Editing a nanobody against a Runella response regulator receiver

The target was a response regulator receiver from Runella, with this sequence: MTNELLLIDDDKFFIMMAKKMVAKCALHPSPLTFENGRLALDHLKEVYNTENVFILLLDINMPIMDGWGLLEGLKAFASPENTFVVMVTSSTDEADIKKAHQSPFVVDYLTKPLMSHTLNRLRDIPALHPFFLPKN

The starting binder was this nanobody: QVQLQESGGGLVQAGGSLRLSCAASGSISSIYYMGWYRQAPGKEREFVAGIFSGGLTYYADSVKGRFTISRDNDTVYLQMNSLKPEDTAVYYCAADLTGRGSLGTLTSYWGQGTQVTVSS

The predicted pose of the binder on its target:
Amino acid sequence: MTNELLLIDDDKFFIMMAKKMVAKCALHPSPLTFENGRLALDHLKEVYNTENVFILLLDINMPIMDGWGLLEGLKAFASPENTFVVMVTSSTDEADIKKAHQSPFVVDYLTKPLMSHTLNRLRDIPALHPFFLPKN
Amino acid sequence: QVQLQESGGGLVQAGGSLRLSCAASGSISSIYYMGWYRQAPGKEREFVAGIFSGGLTYYADSVKGRFTISRDNDTVYLQMNSLKPEDTAVYYCAADLTGRGSLGTLTSYWGQGTQVTVSS
């Protein structure tokens, strides 16, 4: 079983910082990055299978296809038992939080800026714990 | 508010078997995932086995073929066969629950642990 960590955000500065935080937390050796939902969804359609695990750090506001469009597109082929979405976004709007929690794929909602202690809390989610690298 | 209670731990000779149980009680919403973790003295807590609401199971490589996870409603079981001294640890149950009847933001709960000791 292999796993993929996908960083999906159109903000290049955020992506640079998120890669540094992923490395600092030793969460994954080589995260993939996508600047919009369309590119991420096309990648997932190409490589999806039930023997791998996919963890997405997903922003809401992006050009071409936003985070909501990606969540909808996942319904066509993905299972919430091997595809896990963590929203990572600037939005603190209660309506956005509620909407995210209605998705079967969404396991957490984190607000930017992404801090190492916040990212490390993902290890404390029992369902996700086996799919991250051990601390080191 | 949810509580997880482990039971079935104890002392067993190498090659023996134990069956752990973990019952969830309280304000139980939809259970997305239940799993077993263990921590040996001086080591970090590690994953043992997990089961999702749809029946998909995962096992750590060190226990694959020897341990079997199963679930009946709000109770998860771990059948541990061919036990080795290296399996000695405190075993913890954990659960991720969703909001009222749907998958969404998970609330995670951990049990207090049950000791398993495998003598050589």

Residues are numbered sequentially along each chain, not by an antibody scheme. Every structure and every effect on binding here was a computed prediction, and none was measured.

The site had three parts. At the target's helical stretch around Pro126 and Ala127, the binder gathered Tyr33 from CDR1, Tyr37 and Trp110 from the framework, and several CDR3 residues. Nearby, the target's Pro80, Glu81 and Phe84 met CDR1 and CDR2. Finally, CDR3 reached toward the target's helix bearing His101 and the segment from Pro104 to Tyr109. Each mutant was made from, and compared with, the best design so far, called the reference.

1. The first mutant changed the binder's Asp96 to Phe. This CDR3 aspartate lay against the target's Pro126 and hydrogen-bonded to the backbone of Ala127. Predicted affinity was far lower, and no reliable pose emerged. Phenylalanine is bulkier and has no side-chain group for that hydrogen bond, and either difference could have mattered.

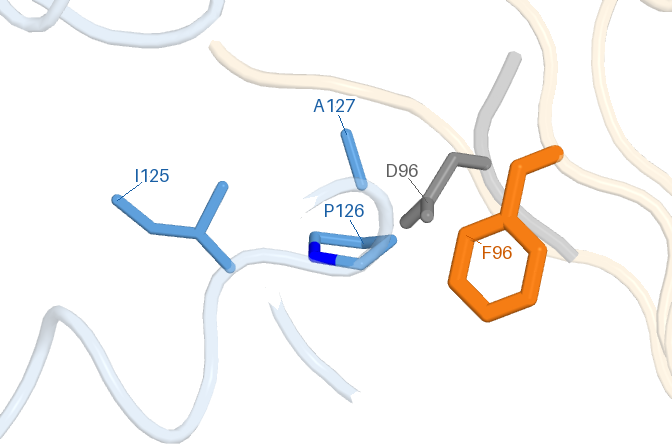
Asp96 to Phe beside the target's Ile125, Pro126 and Ala127, with the old side chain gray, the new one orange and target residues blue. Each close-up shows one of several predicted models, with close polar atoms joined by dashes; the description keeps to bonds found in a majority of the models.

2. In CDR2, the edit was Gly54 to Val. The glycine's backbone formed a hydrogen bond with the target's Glu81. This mutant was predicted to bind far worse and could not be placed with confidence. Glycine allows backbone angles that branched valine resists, so the loop may have lost the shape needed to meet Glu81.

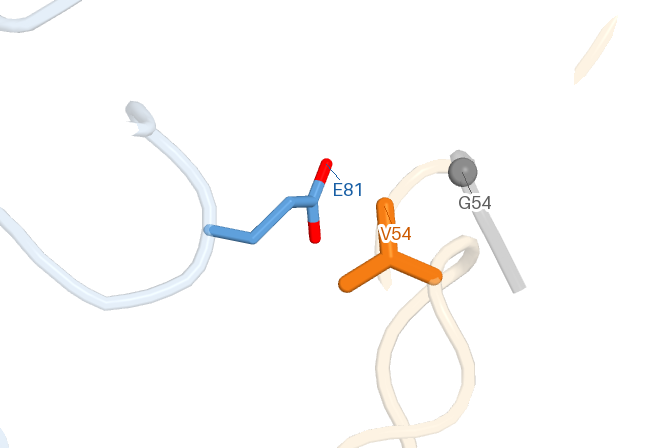
Gly54 to Val, shown with the target's Glu81.

3. Next came Gly104 to Ile in the binder's CDR3, where the glycine only grazed the target's His101. Predicted affinity was higher, and this mutant became the reference. The isoleucine rested against the target's Ala100, His101 and Val106, although the binder's Tyr32 lost contact with the target's Phe84. Covering a largely nonpolar patch that glycine had left open probably outweighed that loss.

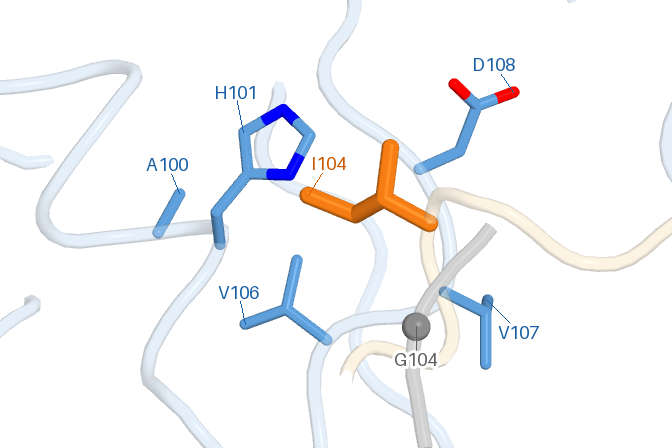
Gly104 to Ile near the target's Ala100, His101 and Val106, with the old binder superimposed on the new pose.

4. The binder's Asp96, which touched the target's Pro126 and bonded to the Ala127 backbone, was changed to Val. The mutant was predicted to bind much worse, with no dependable pose. Valine is close to aspartate in size, so bulk alone seemed a poor explanation at this position. Losing the polar group was a likelier one.

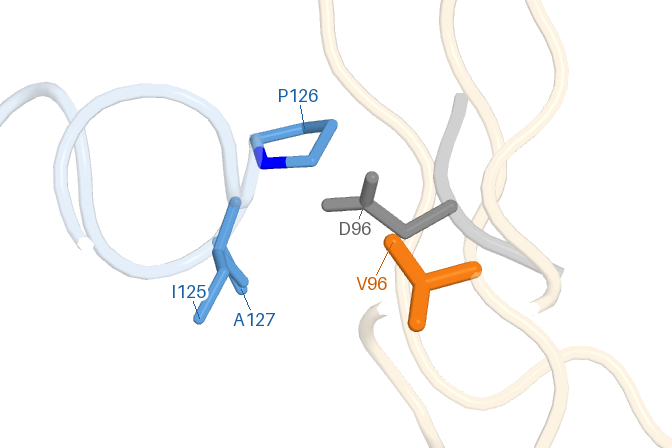
Asp96 to Val beside the target's Ile125, Pro126 and Ala127.

5. The edit Asp96 to Thr put a small polar residue in place of the carboxylate that bonded to the target's Ala127. Predicted affinity was again far lower, and the placement was uncertain. Polarity by itself was apparently insufficient: threonine's hydroxyl is uncharged and has a shorter reach than aspartate's oxygens.

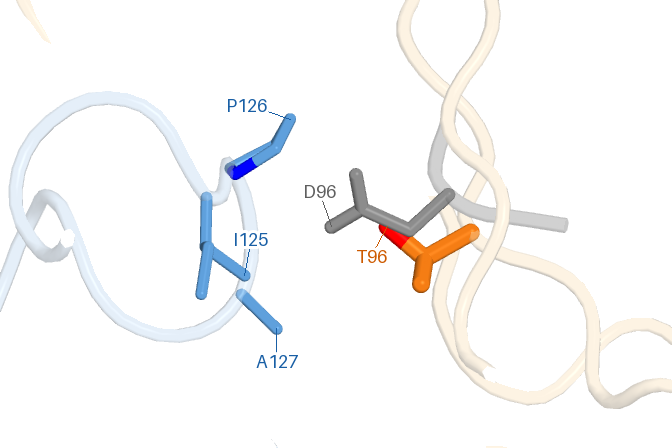
Asp96 to Thr, with the target's Ile125, Pro126 and Ala127.

6. In CDR1, the edit was Tyr33 to Ile, at a ring that lay against the target's Pro126 and Ala127. The result was a much lower predicted affinity and no trustworthy pose. Aromatic faces stack well on proline, and a shorter, branched side chain probably could not cover the same surface, despite being hydrophobic.

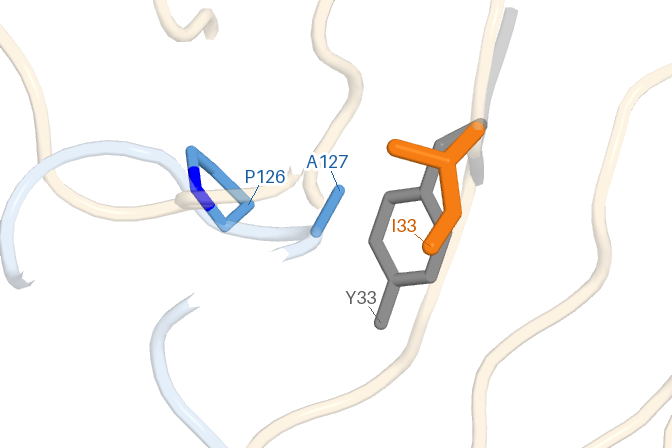
Tyr33 to Ile at the target's Pro126 and Ala127, with the mutant overlaid on the reference pose.

7. This mutant changed the binder's Ile104 to Asp. The isoleucine had been in contact with the target's Ala100, His101 and Val106. It was predicted to bind far worse, and no convincing complex formed. Burying a carboxylate against nonpolar groups costs it its surrounding water, which may explain why aspartate fared poorly where isoleucine had helped.

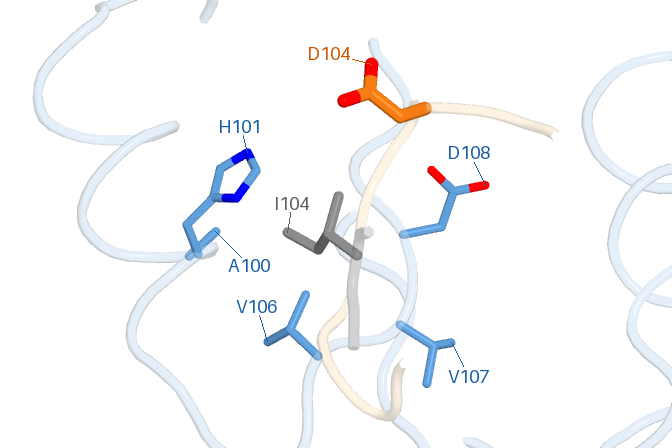
Ile104 to Asp near the target's Ala100, His101 and Val106, with the mutant overlaid on the reference pose.

8. One step along CDR3, the edit was Thr105 to Ile. The threonine had hydrogen-bonded to the target's His101 in the starting design, but in the reference it only brushed that residue. The mutant was predicted to bind better and took over as the reference. Ile105 nestled against the target's Ala100, His101, Val106, Val107 and Asp108. The binder's Leu103 also reached the target's Glu94 and Ile97, and its Tyr32 regained the target's Phe84, while its Ile104 came away from His101. A larger nonpolar side chain seemed to fill this spot and reseat the loop.

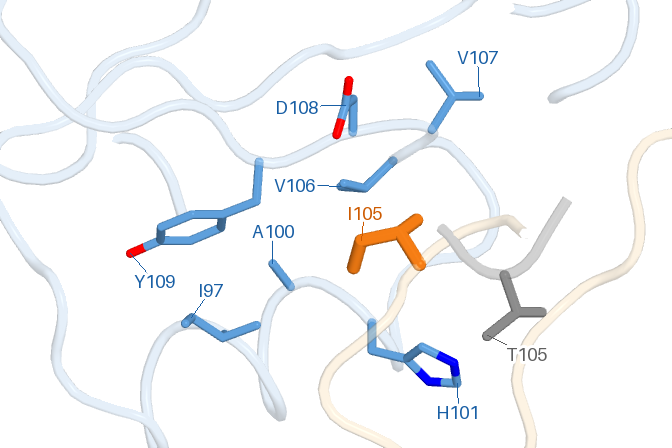
Thr105 to Ile among the target's Ala100, His101, Val106, Val107 and Asp108.

9. Back in CDR2, the edit was Phe52 to Leu. The phenylalanine touched the target's Glu81, Phe84 and Ala127, spanning two parts of the site. Predicted affinity was far lower, and the pose was unresolved. Leucine kept the nonpolar character, but presumably lacked the broad, flat surface needed to span those residues.

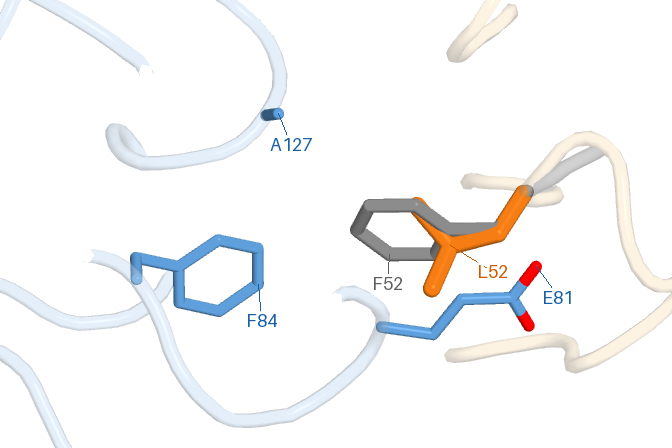
Phe52 to Leu near the target's Glu81, Phe84 and Ala127, with the mutant overlaid on the reference pose.

10. The binder's Leu103, which lay along the target's Glu94, Ile97 and Lys98, was changed to Trp. This mutant was predicted to bind worse. The tryptophan kept Ile97 but exchanged the other partners for the target's Thr92 and Tyr109. The large ring may have fitted the helix less comfortably, though the contacts alone did not explain the result.

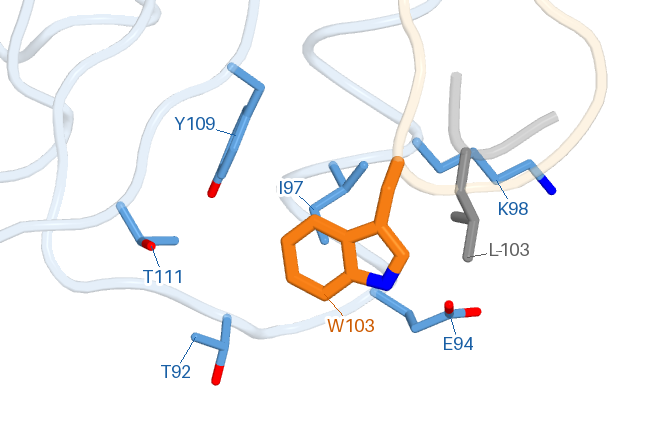
Leu103 to Trp, with the target's Thr92, Glu94, Ile97, Lys98 and Tyr109.

11. Asp96 to Thr was now made in the reference carrying Ile104 and Ile105, where the aspartate still met the target's Pro126 and Ala127. Predicted affinity was much lower. This time the contacts could be read: threonine scarcely reached Pro126, and the bond to Ala127 was gone. The binder's Tyr32 also lost the target's Phe84 and Val107, and its Leu103 lost the target's Glu94. Asp96 therefore seemed to help position the loops around it.

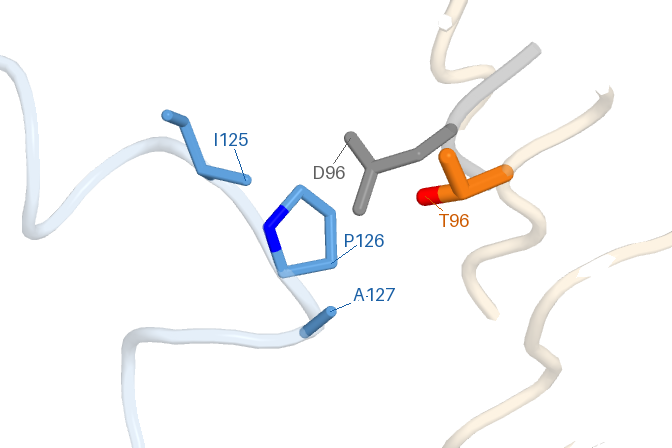
Asp96 to Thr in the binder carrying Ile104 and Ile105, beside the target's Ile125, Pro126 and Ala127.

12. The next edit was Thr98 to Arg, at a CDR3 position with no consistent contact with the target. Predicted affinity was higher, making this the new reference. The arginine lay against the target's Pro104 and hydrogen-bonded to the backbone of Pro104 and Val106. The binder's Leu103 and Ile105 both gained the target's Tyr109, while Leu103 gave up Glu94 and Lys98. A backbone bond to the target's His101 appeared at the binder's Ser102 and disappeared at its Ile104. Arginine's length and hydrogen-bond donors probably let it reach carbonyl oxygens that threonine could not.

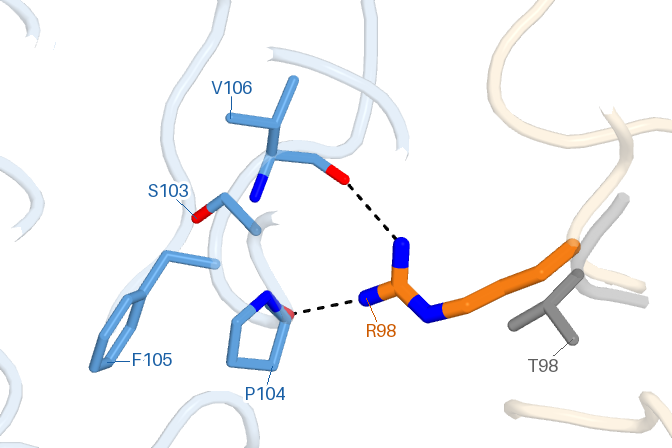
Thr98 to Arg beside the target's Ser103, Pro104, Phe105 and Val106.

13. The neighboring edit, Gly99 to Trp, replaced a binder residue whose backbone hydrogen-bonded to the target's His101. The mutant was predicted to bind far worse. Tryptophan found no lasting contact, the binder's Gly101 lost its own backbone bond to His101, and its Tyr32 lost the target's Val107. So large a side chain probably pushed this part of the loop out of position.

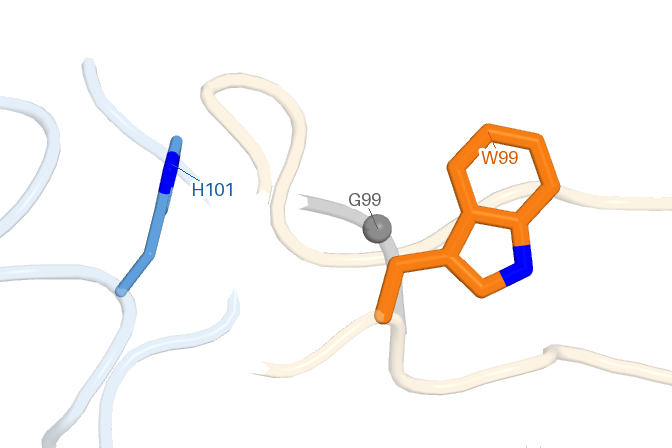
Gly99 to Trp, shown with the target's His101.

14. The binder's Ile105, now touching the target's His101 and the run from Val106 to Tyr109, was changed to Arg. Predicted affinity was lower. The arginine made a salt bridge with the target's Asp108, but lost the other partners and came near the like charge of the target's Arg121. The binder's Tyr32, Ser102 and Leu103 lost contacts too. The salt bridge apparently could not repay the lost nonpolar fit and the possible repulsion.

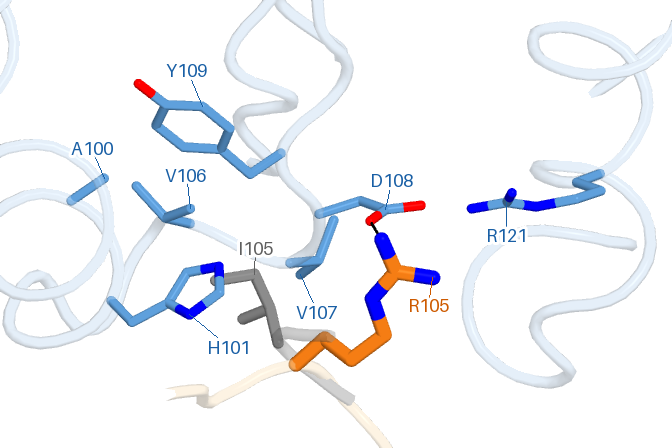
Ile105 to Arg among the target's His101, Val106, Val107, Asp108, Tyr109 and Arg121.

15. Asp96 to Phe was made in the reference carrying Arg98, with the aspartate still against the target's Pro126 and bonded to Ala127. It was predicted to bind much worse. The ring touched Pro126 but made no bond to Ala127. The binder's Tyr33 lost Ala127, and its Tyr37 lost both its packing and its hydrogen bond at Pro126. New contacts from Tyr37 to the target's His129 and from the binder's Tyr58 to the target's Pro130 suggested that the binder had shifted without its aspartate anchor.

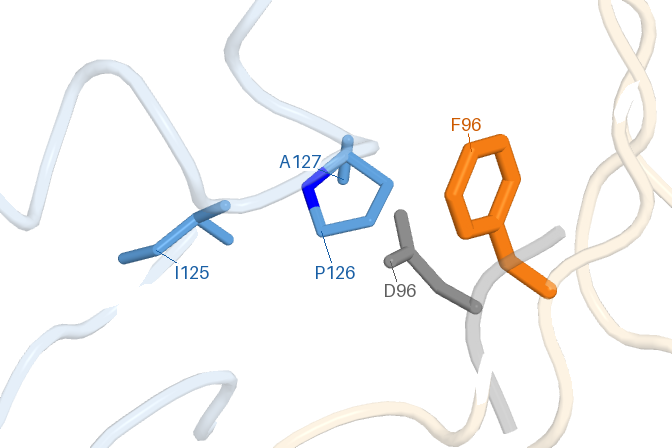
Asp96 to Phe in the binder carrying Arg98, beside the target's Ile125, Pro126 and Ala127.

16. The edit Gly99 to Ala added a methyl group where the binder's backbone bonded to the target's His101. Predicted affinity was about unchanged, and the reference stayed as it was. Alanine kept that bond, while another backbone bond to His101 moved from the binder's Gly101 to its Ile104. The position seemed to have room for a small side chain, though not for tryptophan.

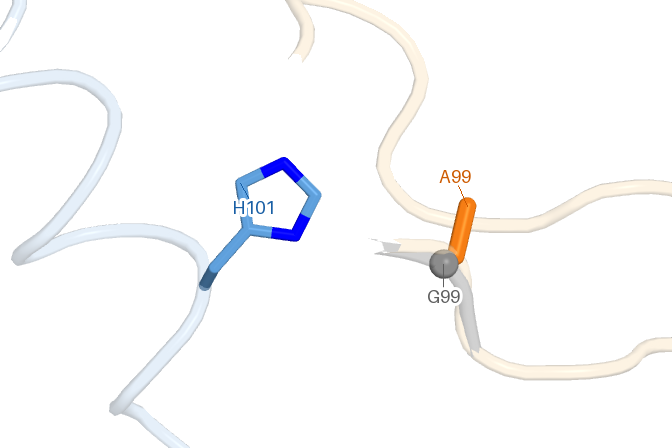
Gly99 to Ala, shown with the target's His101.

The best design overall was mutant 12, which carried Gly104 to Ile, Thr105 to Ile and Thr98 to Arg. It had a confidently modelled interface and was predicted to bind far better than the start. Its sequence was: QVQLQESGGGLVQAGGSLRLSCAASGSISSIYYMGWYRQAPGKEREFVAGIFSGGLTYYADSVKGRFTISRDNDTVYLQMNSLKPEDTAVYYCAADLRGRGSLIILTSYWGQGTQVTVSS

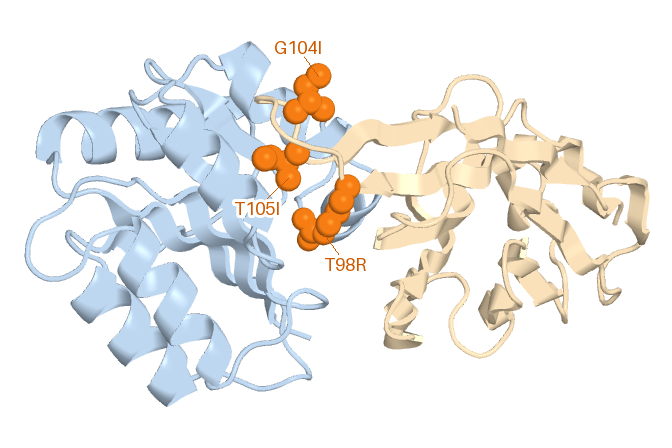
The final complex, with the target pale blue, the binder pale orange and the side chains that differ from the start as orange spheres.

For this target, the predictions favored keeping the original core. The binder's Asp96 anchored it to the target's Ala127 backbone, and Phe, Val and Thr all served poorly there. Aromatic rings at binder positions 33 and 52 were preferred to the aliphatic replacements tried, as was glycine over valine at 54, beside the target's Glu81. The binder's Tyr32, Tyr37, Phe47, Tyr58 and Trp110 also lined the interface but were never varied.

The predicted gains came in CDR3, facing the target from Ile97 to Tyr109. They favored a long hydrogen-bond donor, arginine, at binder position 98 and isoleucine at 104 and 105, although Ile104 was no longer among the main contacts in the final model. Leucine was preferred at 103, and a small residue at 99, where the backbone met the target's His101. What the predictions argued against was tryptophan at binder positions 99 or 103, and aspartate at 104 or arginine at 105, even when the charge found a salt bridge.